# Design review: a three-helix minibinder against a PadR-like regulator

## The target and its site

The target is a PadR-like family transcriptional regulator from Bacillaceae, a member of a family of DNA-binding proteins that control gene expression. The sequence used may be a single domain of it.

Target sequence: MARNESLKQGELTDTMYYILITLLQPMHGYAIMQAIEKMTNGTLKIGPASMYTTLKKLKTKELIVEKLEENNKKVYLISNYGKTVLQKEVVRREMMVQHGKIALEGNINEEKME

The site combines three kinds of surface. Helical residues supply Gly29, Tyr30, Met33 and Glu37, then the run from Pro48 to Lys56. Strands add Asn72, Lys73, Lys74 and Tyr76, and loops add His28, Lys45 and Gly47. It is therefore a mixture of aromatic and greasy side chains, exposed backbone, and a good deal of positive charge from lysines.

The binder is a 65-residue minibinder with three helices.

Starting design: MKRLTRSERRFVRRMRRELRKFPPEAAADFQAEFEAALADAETPGEFKKVVKKFKKLLKAMPEIF

Folding the sequences together gives this model.
Amino acid sequence: MARNESLKQGELTDTMYYILITLLQPMHGYAIMQAIEKMTNGTLKIGPASMYTTLKKLKTKELIVEKLEENNKKVYLISNYGKTVLQKEVVRREMMVQHGKIALEGNINEEKME
Amino acid sequence: MKRLTRSERRFVRRMRRELRKFPPEAAADFQAEFEAALADAETPGEFKKVVKKFKKLLKAMPEIF
């Protein structure tokens, strides 16, 4: 069984990444799920089980805080530490994109010849 | 489909009933996640762990929604 959670400290899974982005504003869990689907034009759908598991991990890592509202629903928000981690992850992903673009451009140019 | 115990089949029926209280897409996603976890399980012990996990998640659904 492959674990896609084989991450170095400070790295985020795609699910964690998008959850932190939505939690730059306070949100309930269902609203998070809806916001991610809308933001990614349906390419990323996070089910309730995955959402619950990921929110628990983010809370344990202190990347988010939660507050129980008067209707017994939880509201989540990114922590200051979570903002720092998110900012670093954006930079890391931008570098990965540039590396991929450079490599693909080099191989495409090499295949042009005849 | 893999073989479930009587107790586990009872949970599946309860789960389907309880999921009607939530948006249809969320209910379908929850059930799909449950079925995927069951498909990955091979032993009676693993089936029991999947059911225990999803019982807990079903109880947490109102806090999420």
């Amino acid at each position: 069984m492959a674990r896609n959670e084989s991450l170095k400290q400070g790295e985020l899974t795609d699910t964690m990444y998008y959850i932190l982005i939505t939690l730059l504003q306070p949100m309930h869990g269902y609203a998070i799920m809806q916001a991610i689907e809308k933001m990614t034009n349906g390419t990323l759908k996070i089910g309730p089980a995955s959402m619950y598991t990921t929110l628990k991990k983010l809370k344990t890592k202190e990347l988010i805080v939660e507050k129980l509202e008067e209707n017994n629903k939880k509201v989540y928000l990114i922590s200051n530490y979570g903002k720092t981690v998110l900012q670093k992850e954006v930079v890391r992903r931008e570098m990965m994109v540039q590396h991929g673009k450079i490599a693909l451009e080099g191989n495409i140019n090499e295949e042009k010849m005849e | 489909m893999k073989r479930l115990t009587r107790s586990e089949r009872r949970f599946v029926r309860r789960m389907r009933r309880e999921l009607r209280k939530f948006p249809p897409e969320a209910a379908a996603d929850f059930q799909a996640e449950f079925e995927a976890a069951l498909a990955d399980a091979e032993t009676p012990g693993e089936f029991k762990k999947v059911v225990k996990k999803f019982k807990k998640l079903l109880k947490a659904m109102p806090e999420i929604f």

All structures and outcomes below are computed predictions; nothing here was measured. The model could not place the starting design on the target with any confidence, so the first steps have no dependable contacts to reason from.

## Helix 2 and the loop before it

Step 1 made two edits in helix 2, A26M and E33L. Scored the A26M and E33L variant; predicted verdict: detrimental. No trustworthy placement existed before or after, so the contacts cannot explain the drop. E33L does remove a negative charge, which may matter near a lysine-rich target. The starting design stayed the working design.

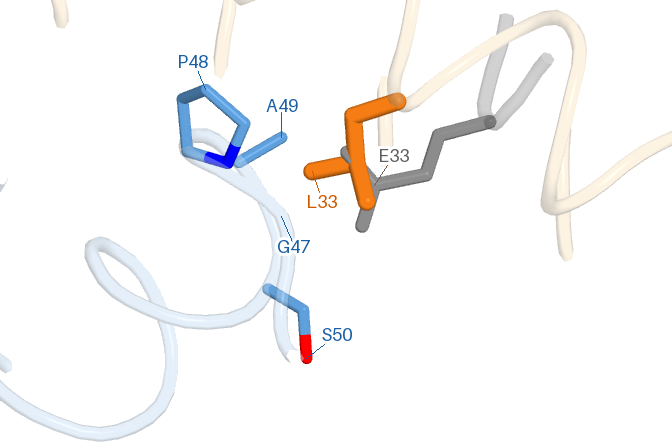
Close-up of E33L, with the old side chain in gray, the new one in orange and target residues Gly47, Pro48, Ala49 and Ser50 in blue. Throughout, dashed lines are the polar contacts of just the one model drawn; some don't hold up in repeat predictions, and the text doesn't count them.

Step 2 tried F30P, also in helix 2. With F30P, predicted binding came out weaker than for the working design. Again there was no reliable pose to compare. Proline commonly disrupts helices, so the edit may have harmed the binder's own fold as well as removing an aromatic ring. It was not carried forward.

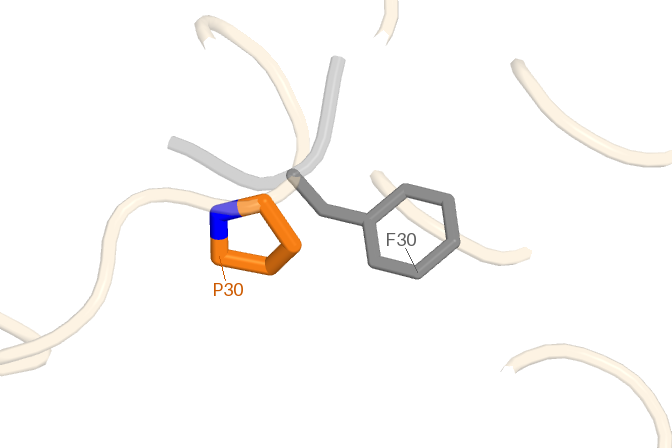
Close-up of F30P, with the old binder laid onto the new pose; no target residue is close enough to be drawn.

Step 3 paired P23K, in the loop before helix 2, with I64L, near the end of helix 3. Effect on affinity, P23K with I64L: none expected. Leucine and isoleucine are similar in size and greasiness, which may be why little changed there, but without a dependable pose the contacts settle nothing. The working design was kept.

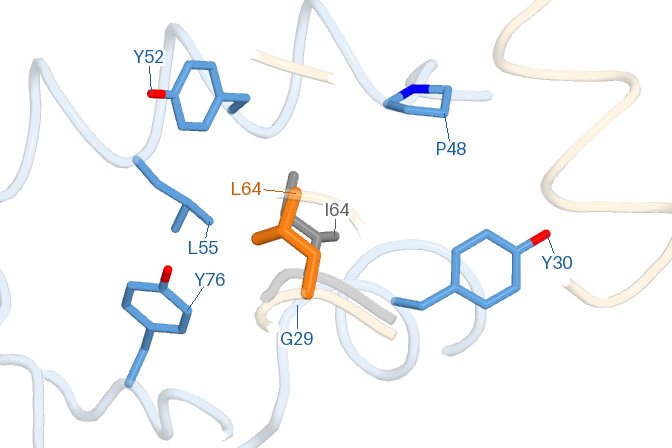
Close-up of I64L, with target residues Gly29, Tyr30, Pro48, Tyr52, Leu55 and Tyr76.

Step 4 returned to helix 2 with E33R alone. If the binder is edited by E33R, it is predicted to bind the target less strongly. The edit reverses a charge, and added positive charge may be unwelcome on a target with several lysines. No confident contacts were available to test that idea, and the edit was dropped.

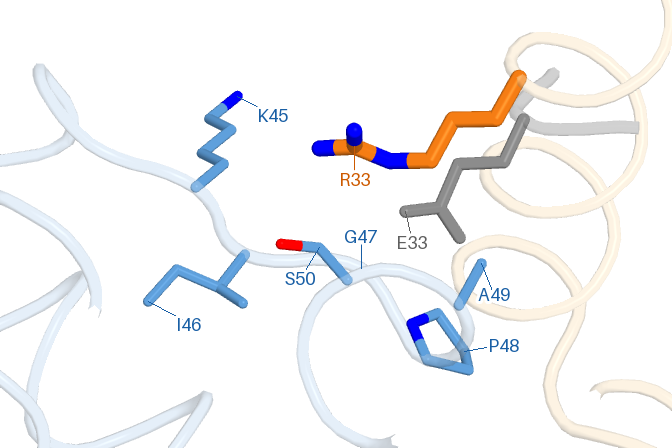
Close-up of E33R, with target residues Lys45, Ile46, Gly47, Pro48, Ala49 and Ser50.

## Helix 3, from its start to its end

Step 5 made a single small edit in the middle of helix 3, L57I. Relative to the working design, L57I seemed to favor complex formation with the target, and by a large predicted margin. The model now placed the binder confidently, with Ile57 against the target's Ala49 and Tyr52. Isoleucine is branched closer to the backbone than leucine, which may suit this spot, but the contacts do not show why so modest a swap had so large an effect. L57I was carried forward.

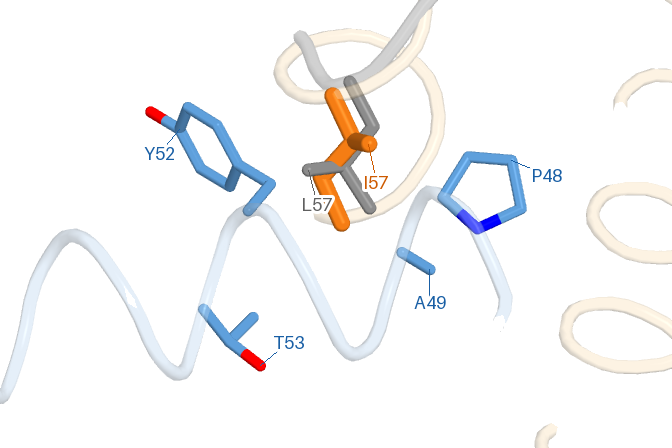
Close-up of L57I, with target residues Pro48, Ala49, Tyr52 and Thr53.

Step 6 combined F47R, early in helix 3, with I64V, near its end. It would seem that F47R with I64V leaves predicted affinity for the target higher, a plain gain. Residue 47 had no lasting contact with the target as either Phe or Arg. Ile64 had rested on Gly29 and Tyr52, with a backbone-to-backbone hydrogen bond to Tyr30. Val64 met Tyr52 and Tyr76 instead, and its backbone bond shifted to Gly29. Phe30 also gained contact with Ala49, and Phe65 with Gly29 and Met51. The smaller valine may let the chain end settle better, though the two edits were not separated. Both joined the working design.

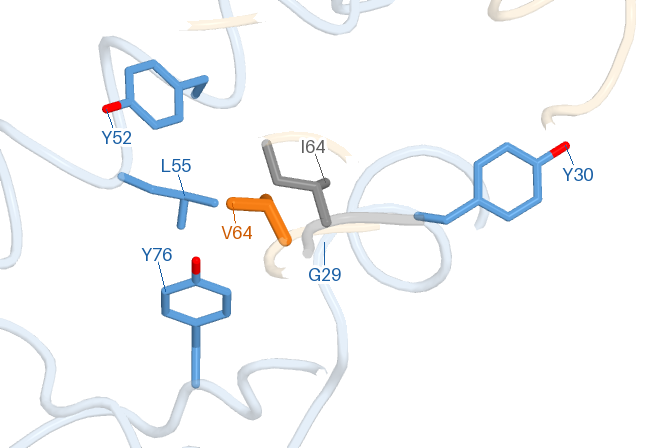
Close-up of I64V, with target residues Gly29, Tyr30, Tyr52, Leu55 and Tyr76.

## Where helices 2 and 3 face the target

Step 7 edited two helix 2 residues, F30M and E33D. Scored the F30M and E33D variant; predicted verdict: strongly detrimental. Phe30 had been lying against Pro48 and Ala49. Glu33 had packed on Gly47 and Ala49, while its side chain hydrogen-bonded to the backbone of Ala49 and Ser50 and to the Ser50 side chain. The confident pose was lost. Aspartate is shorter than glutamate and may not reach those partners, but the share owed to F30M is unknown. Neither edit was kept.

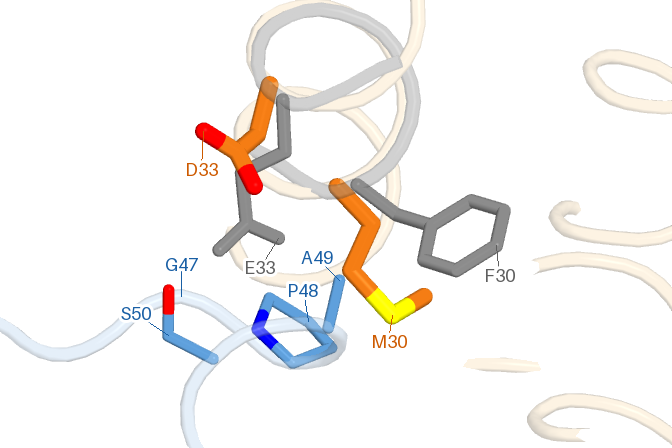
Close-up of F30M and E33D, with the variant laid onto the earlier design's pose and target residues Gly47, Pro48, Ala49 and Ser50.

Step 8 put leucine at two helix 3 positions, K53L and A60L. With K53L and A60L, predicted binding came out far weaker than for the working design. Lys53 had made only a marginal contact with the target's Thr53, whereas Ala60 sat directly on Tyr52. The bulkier leucine at 60 may have crowded that ring. The reliable placement vanished, the pair was not separated, and the working design stood.

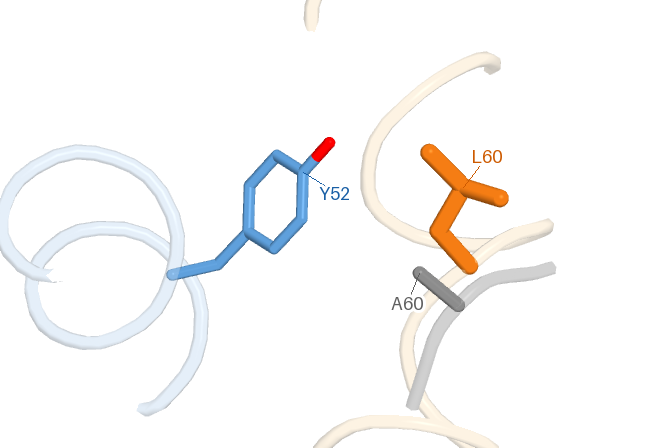
Close-up of A60L, with target residue Tyr52.

Step 9 joined A26D in helix 2 to K53F in helix 3. Effect on affinity, A26D with K53F: strongly detrimental, by prediction. Ala26 had lightly contacted Tyr30 and Pro48, and Lys53 had just reached Thr53. Aspartate would bring a charge to a largely nonpolar spot, a plausible cost, but either edit could have cost the binder its confident pose. Both were discarded.

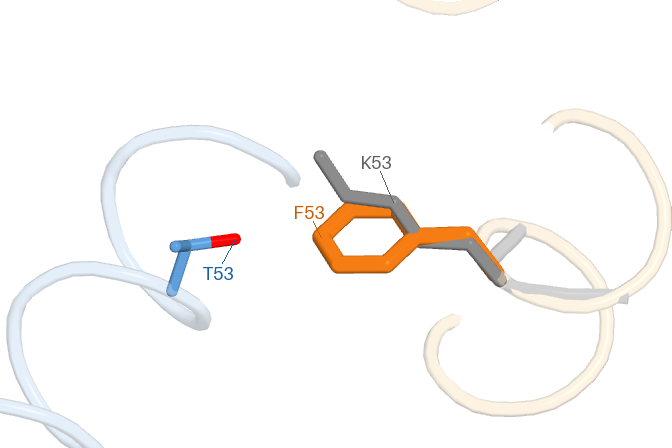
Close-up of K53F, with the variant laid onto the earlier design's pose and target residue Thr53.

## The far end of helix 3 and the chain terminus

Step 10 made two helix 3 edits, F54L and E63Q. If the binder is edited by F54L and E63Q, it is predicted to bind the target less strongly. Phe54 had packed on Ala49, and Leu54 held no stable contact. Glu63 had formed a salt bridge with the target's Lys74. Gln63 kept the backbone-to-backbone hydrogen bond to Lys74, packed on that lysine and gained a hydrogen bond to Asn72. Binder residues Asp29 and Glu33 also gained contact with Pro48. Losing the charge pairing may have outweighed these gains, though F54L could equally be responsible. The working design was unchanged.

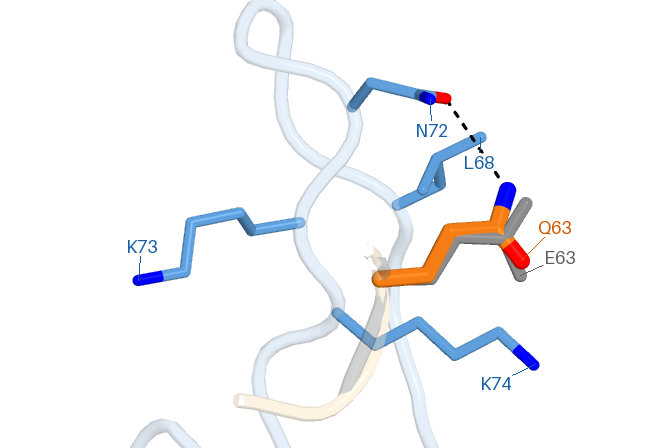
Close-up of E63Q, with target residues Leu68, Asn72, Lys73 and Lys74.

Step 11 tried I57V with E63L, both in helix 3. Relative to the working design, I57V with E63L seemed to disfavor complex formation with the target, by a large predicted margin. Val57 kept its neighbors Ala49 and Tyr52. Leu63 packed on Asn72 and kept the backbone bond to Lys74, but lost the salt bridge. Elsewhere, Phe30 let go of Ala49. A greasy side chain cannot answer the charge on Lys74, which may explain part of the loss; the contacts do not account for its full size. Neither edit advanced.

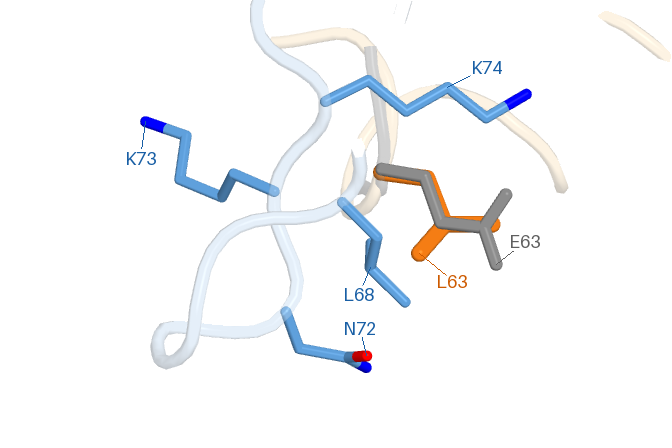
Close-up of E63L, with target residues Leu68, Asn72, Lys73 and Lys74.

Step 12 placed tyrosine at two sites, E25Y in helix 2 and F65Y at the chain's last residue. It would seem that E25Y with F65Y leaves predicted affinity for the target much lower. Glu25 had paired with Lys45, although it also sat near the like-charged Glu37; Tyr25 packed on Tyr30 instead. Phe65 had touched Gly29, Tyr30, Met33, Pro48 and Met51, with its backbone hydrogen-bonded to Lys73. Tyr65 kept only Tyr30, Met33 and Pro48. The added hydroxyl may sit poorly in such greasy surroundings, but the lost Lys45 pairing could also matter. The edits were set aside.

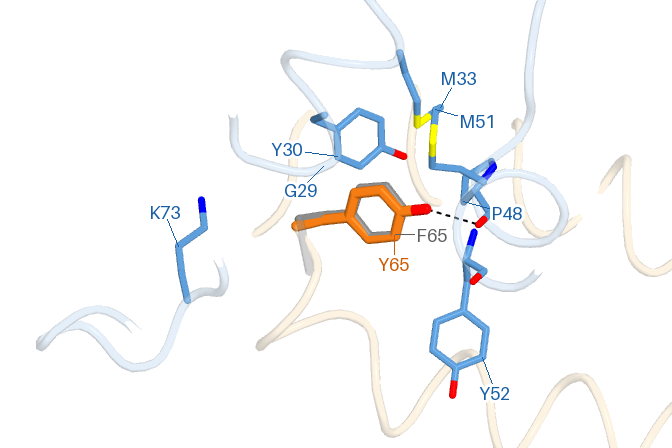
Close-up of F65Y, with target residues Gly29, Tyr30, Met33, Pro48, Met51, Tyr52 and Lys73.

## Helix 2 again, and its neighbors on helix 3

Step 13 combined L19G in helix 1 with A26M in helix 2. Scored the L19G and A26M variant; predicted verdict: beneficial, a plain gain. Residue 19 had no lasting target contact before or after. At 26, alanine's light touch on Tyr30 and Pro48 became firm packing by methionine on Tyr30, Met33 and Pro48. The longer nonpolar side chain probably suits that patch, though L19G was not tested apart from it. Both edits entered the working design.

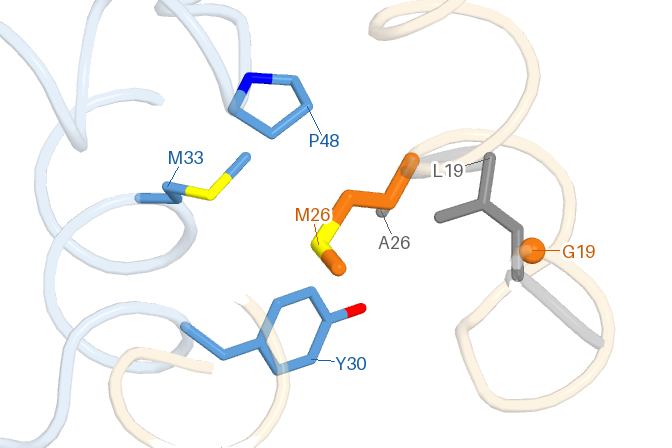
Close-up of L19G and A26M, with target residues Tyr30, Met33 and Pro48.

Step 14 tested E33R in helix 2 once more, now on a design with a confident pose. With E33R, predicted binding came out far weaker than for the working design. Glu33 had packed on Gly47 and Ala49, with its side chain hydrogen-bonded to the backbone of Ala49 and Ser50. With arginine, the dependable placement disappeared. Arginine is larger and oppositely charged, so it probably cannot replace glutamate here. As the only edit, it carries the whole effect. Glu33 stayed.

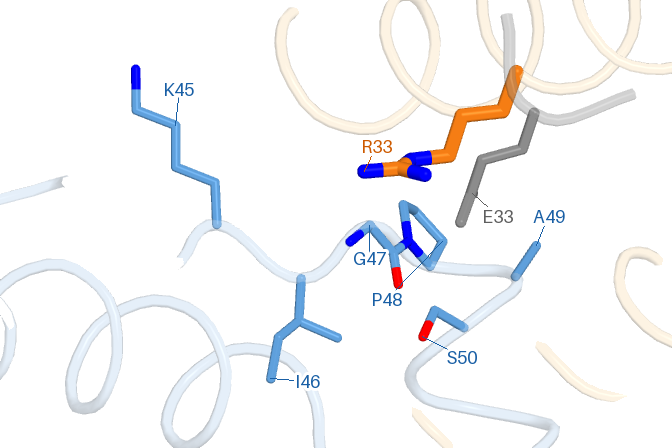
Close-up of E33R, with target residues Lys45, Ile46, Gly47, Pro48, Ala49 and Ser50.

Step 15 trimmed two helix 3 side chains, F54L and V64A. Effect on affinity, F54L with V64A: detrimental, by prediction. Leu54 only grazed Ala49. Ala64 still packed on Tyr52 but no longer on Tyr76, and its backbone hydrogen bond moved from Gly29 to Tyr76. The salt bridge between Glu63 and Lys74 was also lost. Less nonpolar surface at both positions is a likely reason, without showing which mattered more. The working design was retained.

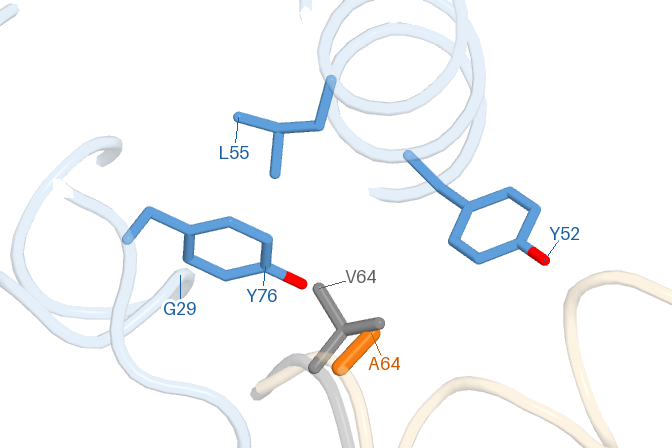
Close-up of V64A, with target residues Gly29, Tyr52, Leu55 and Tyr76.

Step 16 changed two more helix 3 residues, F54W and M61L. If the binder is edited by F54W and M61L, it is predicted to bind the target less strongly. Trp54 still packed on Ala49, and residue 61 kept its marginal contact with Pro48. The visible loss was at Val64, which came away from Tyr52 and Tyr76. The larger tryptophan may have shifted the helix slightly, but the contacts do not prove it. The edits were not adopted.

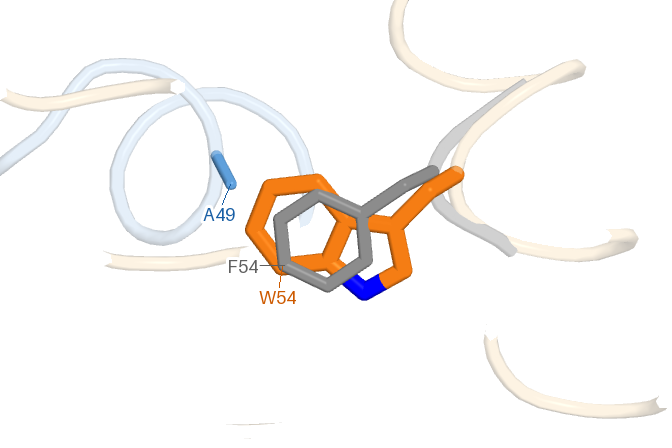
Close-up of F54W, with target residue Ala49.

## The complete complex

The overall best was the working design from step 13, carrying L19G, A26M, F47R, L57I and I64V. It is predicted to bind far better than the starting design, and its pose is confident.

Final design: MKRLTRSERRFVRRMRREGRKFPPEMAADFQAEFEAALADAETPGERKKVVKKFKKILKAMPEVF

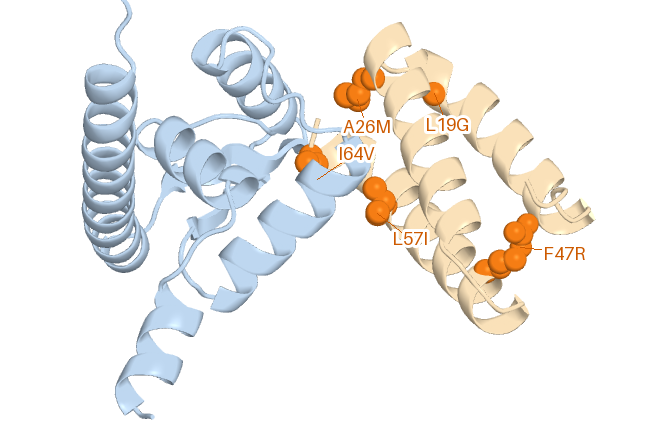
The whole final complex, with the target in pale blue, the binder in pale orange and the side chains that differ from the start as orange spheres.

## What this target wants from a binder

The predictions favor a helix 2 that brings Glu33 to the backbone of Ala49 and Ser50. This is the clearest lesson: arginine there was predicted to be worse on its own in two backgrounds, and leucine and aspartate appeared only in losing pairs. Nearby, they favor a nonpolar residue at 26, with methionine the best seen once the pose was confident, and phenylalanine at 30 against Pro48 and Ala49.

On helix 3, isoleucine at 57 has the strongest support, since L57I acted alone. Phenylalanine at 54 looks preferable to leucine or tryptophan, a small alanine at 60 suits Tyr52, and glutamate at 63 suits Lys74. Valine at 64 and phenylalanine at 65 fit the greasy, aromatic surroundings of the chain end. These preferences remain tentative, because the edits that support them came in pairs.

The predictions advise against reversing the charge at 33. More cautiously, they also advise against a charge at 26, added bulk at 60 and loss of the negative charge at 63. Two like-charge contacts remain untested in the final design: Glu25 near the target's Glu37, and the binder's Lys56 near the target's Lys56. They are reasonable places to look next.